The binder covers a mixed surface on a DUF6968 domain-containing protein from Rhodococcus: a helical face with both greasy and acidic side chains, strands bearing aromatic and aliphatic residues, and the acidic N-terminal tail. The starting binder is a nanobody that meets this surface with all three CDR loops and part of its framework.

Target sequence: MDELPTFIADDIVMARTFDSPNGQVVLEVNTPRPFDAAAPEGDYCCTFRISGNMDAPYDGFGGGVDAVQALLLALAMAHEELRQTSPELTFLGETNLGLPVLNIKPDNAIEAVVSFPAP

Starting nanobody: DVQLVESGGGLVQAGGSLRLSCAASGFTGYVAVEYWGRQAPGKGREWVSGIFRLIGRIAYASSVKGRFTISRDNAKNTLYLQMNNLKPEDTALYYCVKFYVPVTDDDEPGGNGEYWGQGTQVTVSS

Predicted starting complex, target first:
Amino acid sequence: MDELPTFIADDIVMARTFDSPNGQVVLEVNTPRPFDAAAPEGDYCCTFRISGNMDAPYDGFGGGVDAVQALLLALAMAHEELRQTSPELTFLGETNLGLPVLNIKPDNAIEAVVSFPAP
Amino acid sequence: DVQLVESGGGLVQAGGSLRLSCAASGFTGYVAVEYWGRQAPGKGREWVSGIFRLIGRIAYASSVKGRFTISRDNAKNTLYLQMNNLKPEDTALYYCVKFYVPVTDDDEPGGNGEYWGQGTQVTVSS
């Protein structure tokens, strides 16, 4: 029986700050790591926290077969939480937050789409 | 038209049991993650238990491990949470969440990646 991973406050590997009319919201992401430290060849998790101009911090995570997949899923889940909780958020003045959005292609492949404004 | 409806909450004495259900309709794509969350008054939302389909895992918060069991009936498209040996600290609004991956780039309408039910209240008296 697996235990849900918990956010690690002193392990911030990356972060992004978003703006809203009422203040800033921050996404902080932990280093992807095995679900079970005793089984380092197993599946990975990637924990994250959303905090700032909100009632309470939100802690979540993505899971994957390795660090890359776990990170991508964590970022995609973080995107959905940011949109659901704070729909007015912007990044660099844009409503596109620059985080992955997942889709299923007709051939059953999972696609992660990220867009950035072109310079 | 995507909808999640929780049921099965109520008032129960400590040591008792409840089974929560989350009936889903309108999902035509892939549900990558399904989980039960809860929120106690004045507290943030927390994960209770989830099914992570991309890696075939089921995980539980440490506070409920060994007492709660998440399960799924695919034929009924229903997610369950069996809660045993309930404690007063389990009192919360319980809601189900699905991280939905649509078939195309279509996230309209009901095409957003994450869907939430309105929740079902669980109150555990001592």

Residues are numbered sequentially along each chain, not by an antibody scheme. All structures here are predicted, and every effect on binding is computed from them, not measured. Each design mutates the reference, meaning the best binder so far, and is compared with it.

## Design 1: position 32

Summary for leucine in place of the binder's Ala32: a predicted improvement. Neither side chain makes a steady target contact from this CDR1 position, and the binder's Leu54 loses touch with target Leu73, so the contacts do not explain the gain. Leu32 joins the reference.

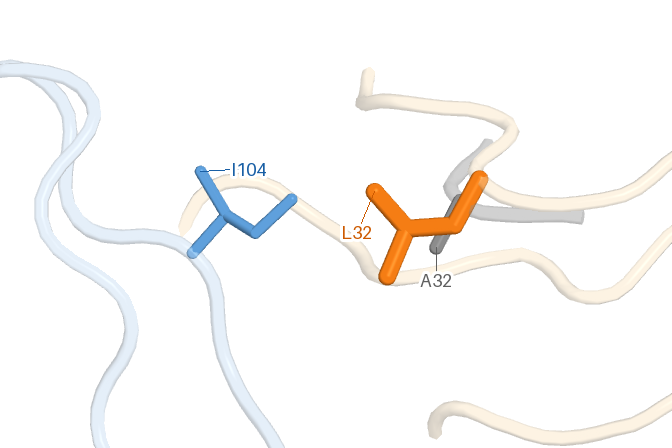
Leucine in place of Ala32 near target Ile104, with the old side chain gray, the new one orange and target residues blue. Throughout, dashed lines are the polar contacts of just the one model drawn; the text follows the consensus of the predictions, so the two can differ.

## Design 2: positions 104 and 113

Following two CDR3 mutations, valine in place of Thr104 and threonine in place of Gly113, this binder is predicted to bind much more strongly. Val104 keeps threonine's contact with target Asn103 and its backbone hydrogen bond to target Ile104. Thr113 only grazes target Glu80 and Gln84. Among several shifts elsewhere, the binder's Phe99 reaches target Leu73 and its Trp116 moves from Gln84 to Glu81. Neither mutation can be credited alone, and both are carried forward.

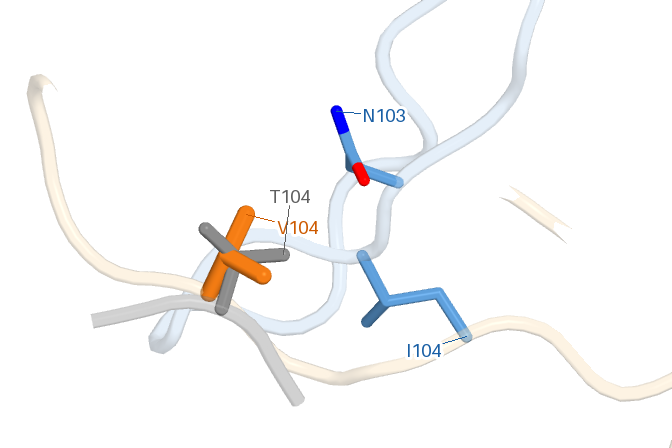
Valine in place of Thr104, with target Asn103 and Ile104.

## Design 3: position 30

Against the target, arginine in place of Tyr30 makes for a much worse binder in the prediction. The CDR1 tyrosine rests on target Ile104 and hydrogen-bonds to Asn108. Arginine keeps only the first contact, and a flexible, charged chain is probably a poorer partner for isoleucine than a ring. Tyr30 stays.

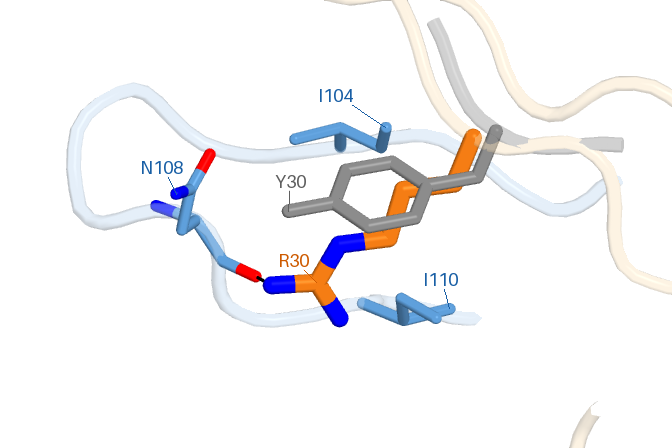
Arginine in place of Tyr30, with target Ile104, Asn108 and Ile110.

## Design 4: positions 35 and 55

Introduced into the reference, serine in place of Tyr35 and glycine in place of Ile55 produce a large predicted loss in binding. Tyr35 in CDR1 hydrogen-bonds to target Tyr58, while Ile55 in CDR2 covers target Phe35, Asp43, Gly63 and Gly64. With both shortened, the binder finds no reliable placement, so new contacts cannot be read and the blame cannot be divided. The pair is discarded.

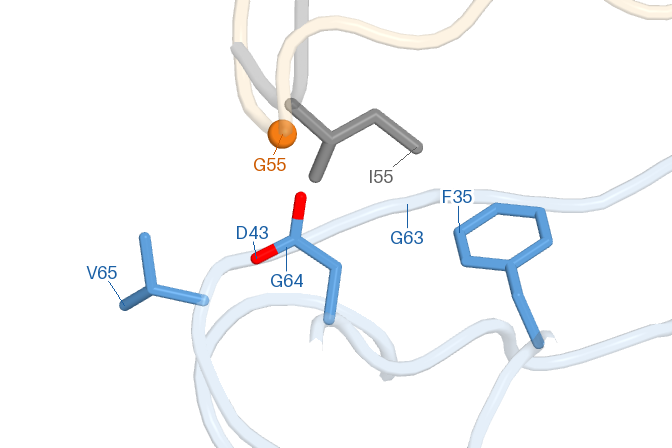
Glycine in place of Ile55, with target Phe35, Asp43, Gly63, Gly64 and Val65.

## Design 5: position 32

The thing to know about valine in place of Leu32 is that it weakens the modelled interaction. Leucine only brushes target Ile110, whereas valine sits against Leu73, but the binder's Phe99 loses target Leu102. A new contact need not help, and this one may come at the expense of neighbouring packing. Leu32 remains.

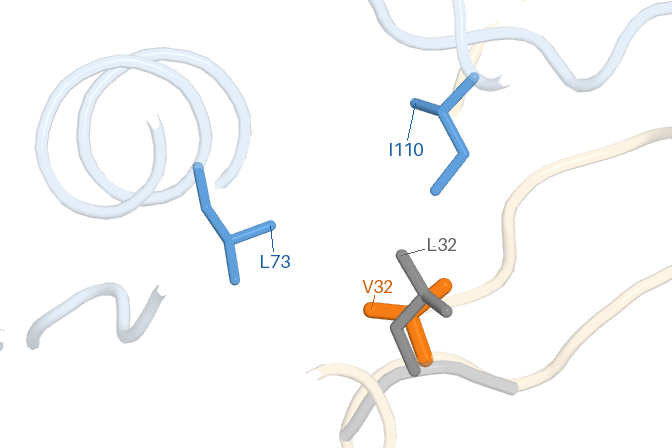
Valine in place of Leu32, with target Leu73 and Ile110.

## Design 6: position 35

Summary for phenylalanine in place of Tyr35: a large predicted setback. Removing just the hydroxyl ends the hydrogen bond to target Tyr58, and the remaining ring hardly meets that residue. This suggests that the bond matters greatly, and its loss may also have hurt the earlier design containing Ser35. The tyrosine is kept.

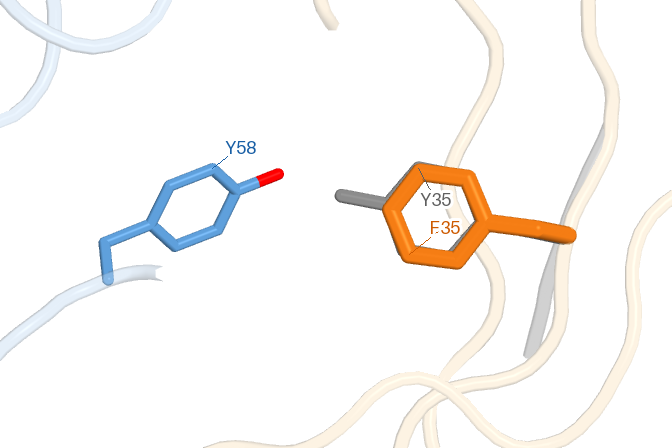
Phenylalanine in place of Tyr35, with target Tyr58.

## Design 7: positions 106 and 110

With asparagine in place of Asp106 and leucine in place of Gly110, both in CDR3, this binder is expected to bind more weakly. The salt bridge from Asp106 to target Lys105 becomes a hydrogen bond without the charge pairing. Leu110 makes a backbone hydrogen bond to target Asn103, which glycine only skims. The lost charge is a plausible cause, but the mutations are not separated, and neither is adopted.

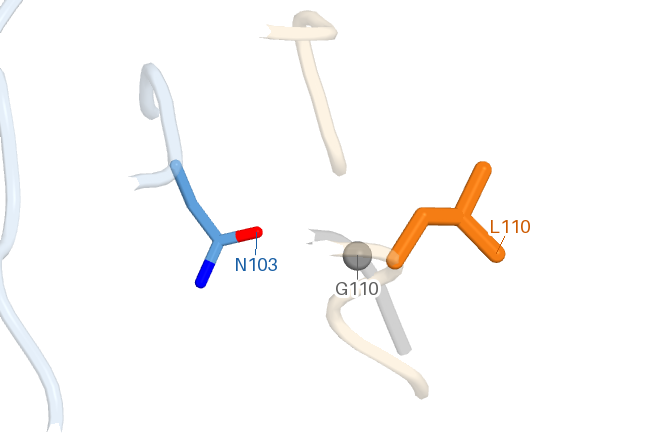
Leucine in place of Gly110, with target Asn103.

## Design 8: positions 55 and 110

Against the target, aspartate in place of Ile55 together with asparagine in place of Gly110 makes for a far poorer predicted binder. Asp55 gives up isoleucine's contacts with target Phe35, Gly63 and Gly64, and puts a negative charge beside Asp43. Asn110 has only a glancing contact with target Val101. Repulsion and lost packing at position 55 are the likelier explanation, though Asn110 may contribute. The reference stands.

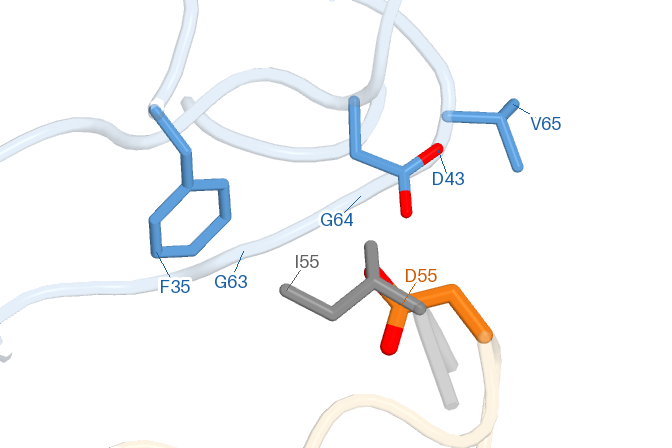
Aspartate in place of Ile55, with target Phe35, Asp43, Gly63, Gly64 and Val65.

## Design 9: positions 99 and 105

Introduced into CDR3 of the reference, leucine in place of Phe99 and glutamate in place of Asp105 produce a steep loss in computed binding. The phenylalanine ring spans target Leu73, Ala76, Met77 and Leu102, whereas leucine retains only Met77. Position 105 stays marginal, near target Pro106, with either acid. An underfilled hydrophobic patch seems likely, although this pair cannot establish it. Both mutations are dropped.

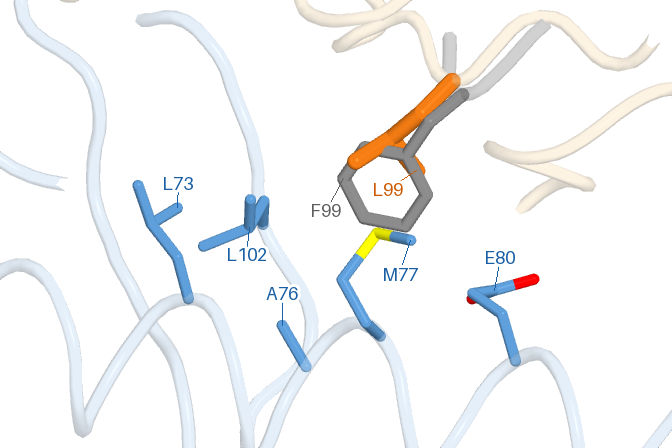
Leucine in place of Phe99, with target Leu73, Ala76, Met77, Glu80 and Leu102.

## Design 10: position 104

The thing to know about methionine in place of the binder's Val104 is that it is predicted to weaken the interaction. The contact with target Asn103 and the backbone bond to Ile104 both survive, so the contacts offer no explanation. Compact, beta-branched valine may better support a backbone lying against a target strand. Val104 stays.

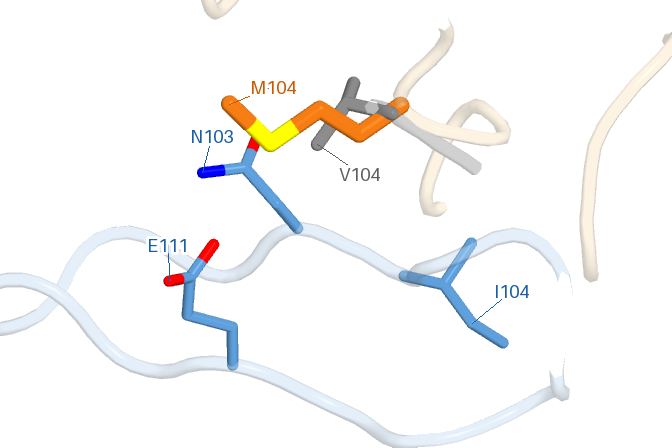
Methionine in place of Val104, with target Asn103, Ile104 and Glu111.

## Design 11: position 114

Summary for leucine in place of Glu114: an improvement in predicted binding. This CDR3 glutamate lies against target Glu80 and close to the like charge of Glu81. Leucine rests against both and keeps the backbone hydrogen bond to Gln84, though the one to Glu80 goes. Relief of repulsion probably outweighs that loss. Elsewhere, the binder's Leu54 gains contact with target Gln69. Leu114 enters the reference.

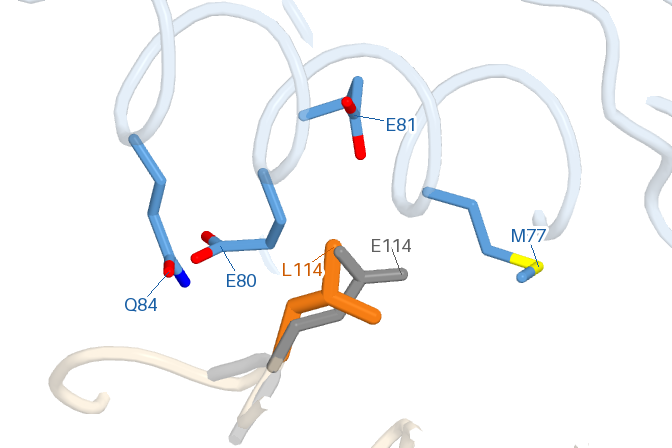
Leucine in place of Glu114, with target Met77, Glu80, Glu81 and Gln84.

## Design 12: position 54

With asparagine in place of Leu54 in CDR2, predicted binding is weaker. Contact with target Gln69 gives way to a hydrogen bond to the backbone of Gly63. The binder's Val33 also loses target Met77, and its Trp47 loses packing against Tyr58 and Gly60. The new bond apparently does not repay the lost packing, and Leu54 is retained.

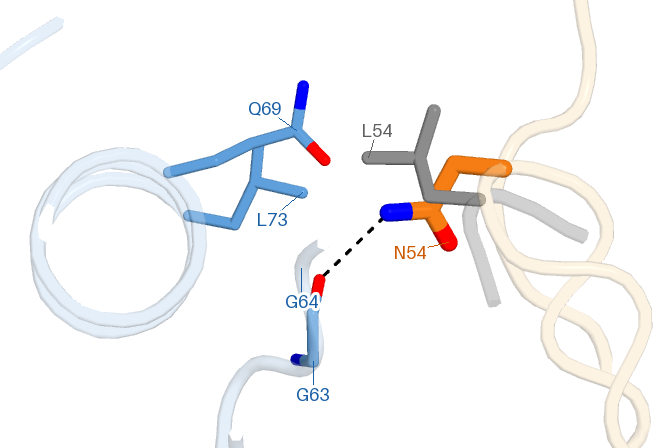
Asparagine in place of Leu54, with target Gly63, Gly64, Gln69 and Leu73.

## Design 13: position 52

Against the target, tryptophan in place of Phe52 makes for a much worse modelled binder. Both rings contact target Leu4 and Phe61 from CDR2, but the binder loses contacts elsewhere: Val33 with Met77, Phe99 with Leu73, and the Asp106 salt bridge with Lys105. The larger ring may push the binder out of its close fit. Phe52 stays.

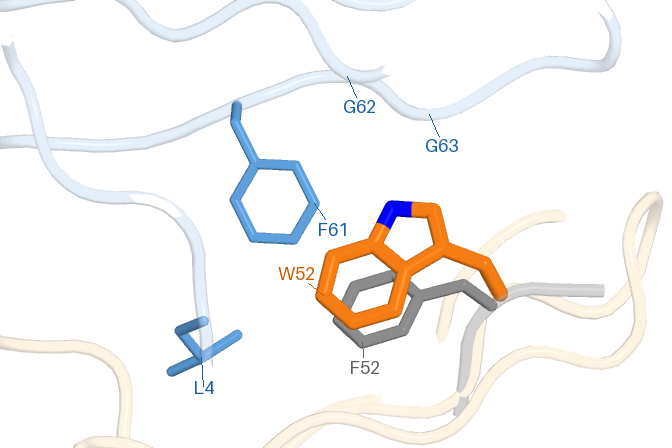
Tryptophan in place of Phe52, with target Leu4, Phe61, Gly62 and Gly63.

## Design 14: position 32

Introduced into the reference, glutamine in place of Leu32 produces a large loss in predicted binding. Here leucine lightly touches target Leu73, Leu102 and Ile110, and glutamine only the last. Such faint contacts explain little, but a polar amide probably suits these greasy surroundings poorly. With alanine and valine also behind leucine, both size and hydrophobicity seem to matter. Leu32 is kept.

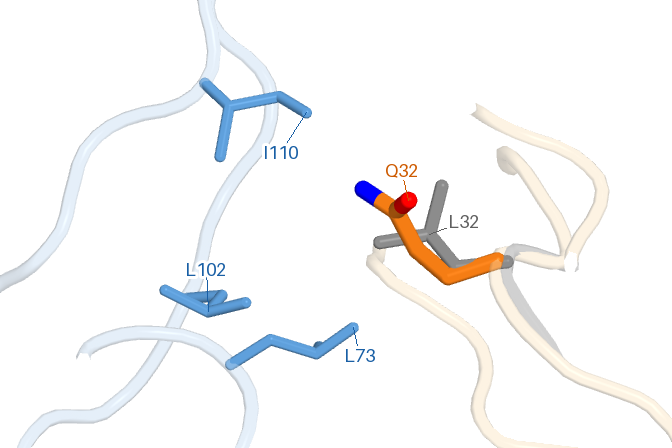
Glutamine in place of Leu32, with target Leu73, Leu102 and Ile110.

## Design 15: position 99

The thing to know about tyrosine in place of Phe99 is that it leaves the predicted interaction about the same. Tyrosine preserves the contacts with target Leu73, Ala76, Met77 and Leu102, and adds Glu80. The ring appears to do the work, with the hydroxyl merely tolerated. The reference keeps Phe99.

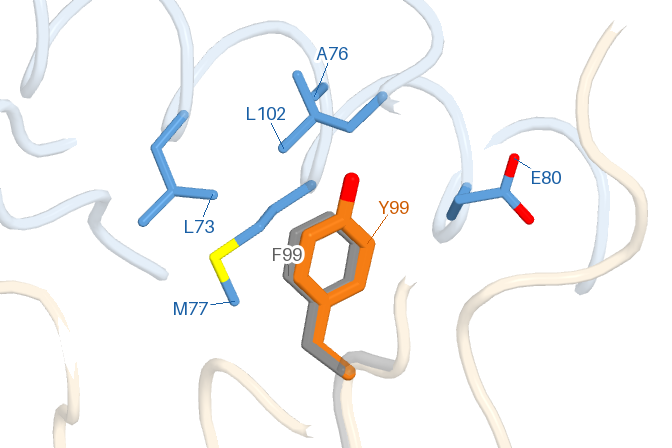
Tyrosine in place of Phe99, with target Leu73, Ala76, Met77, Glu80 and Leu102.

## Design 16: positions 54 and 103

Summary for asparagine in place of Leu54 with serine in place of Val103: a predicted setback. Asn54 now hydrogen-bonds to both target Gln69 and the Gly63 backbone, yet the binder's Val33 and Trp47 again lose packing. In CDR3, serine hardly reaches target Ile104, on which valine rests. Asn54 is unfavorable alone, so the share due to Ser103 is unclear. Neither is kept.

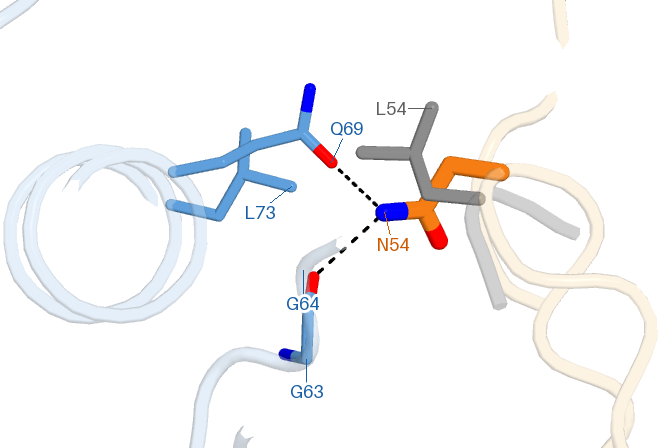
Asparagine in place of Leu54, with target Gly63, Gly64, Gln69 and Leu73.

## Design 17: position 54

With alanine in place of Leu54, this binder is predicted to bind more weakly. The methyl group only skims target Gly63, Val65, Gln69 and Leu73, and the binder's Phe99 loses Leu73. Together with the asparagine designs, this suggests that the position needs nonpolar bulk. Leu54 remains.

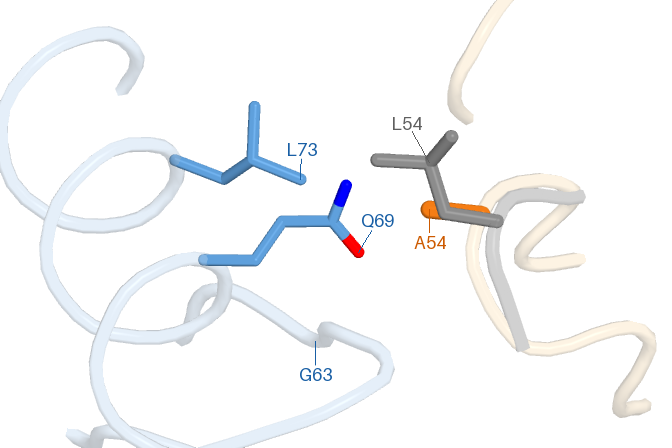
Alanine in place of Leu54, with target Gly63, Gln69 and Leu73.

## What this target wants

The best design overall is design 11, which carries Leu32, Val104, Thr113 and Leu114. It is predicted to bind far better than the starting nanobody, with a confidently modelled interface.

Final nanobody: DVQLVESGGGLVQAGGSLRLSCAASGFTGYVLVEYWGRQAPGKGREWVSGIFRLIGRIAYASSVKGRFTISRDNAKNTLYLQMNNLKPEDTALYYCVKFYVPVVDDDEPGGNTLYWGQGTQVTVSS

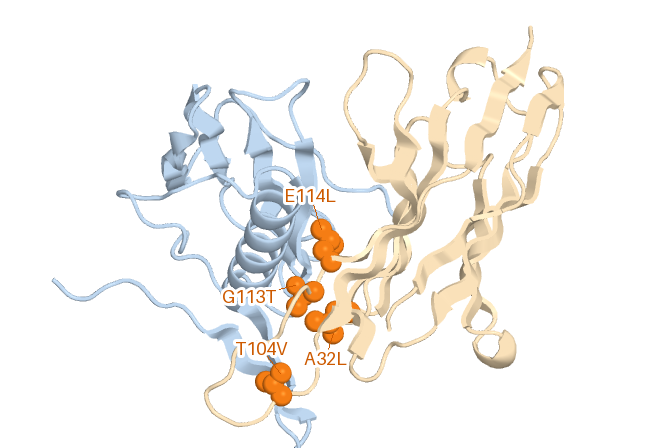
The final complex, with the target pale blue, the binder pale orange and the side chains that differ from the start as orange spheres.

The predictions favor well-fitted rings on the binder: phenylalanine or tyrosine at 99 over the patch around target Met77, phenylalanine at 52 against Leu4 and Phe61, tyrosine at 30 on Ile104, and tyrosine at 35 with its hydroxyl bonded to Tyr58. They favor leucine at 32 and 54, and uncharged leucine at 114 beside target Glu80 and Glu81. Val104 and Thr113 are supported as a pair, while the case for Ile55 and Asp106 rests on double mutations.

The binder's framework Arg45 and Trp47, its Arg57 salt bridges to target Asp2 and Asp43, and its backbone bonds from Tyr60, Pro102 and Val104 also carry the modelled interface, though their importance is untested.

The predictions argue against acids next to the target's acids, polar or shortened side chains where leucine fits, and extra bulk at 52 or 104. An added hydrogen bond or contact is a poor trade when it disturbs the packing around it.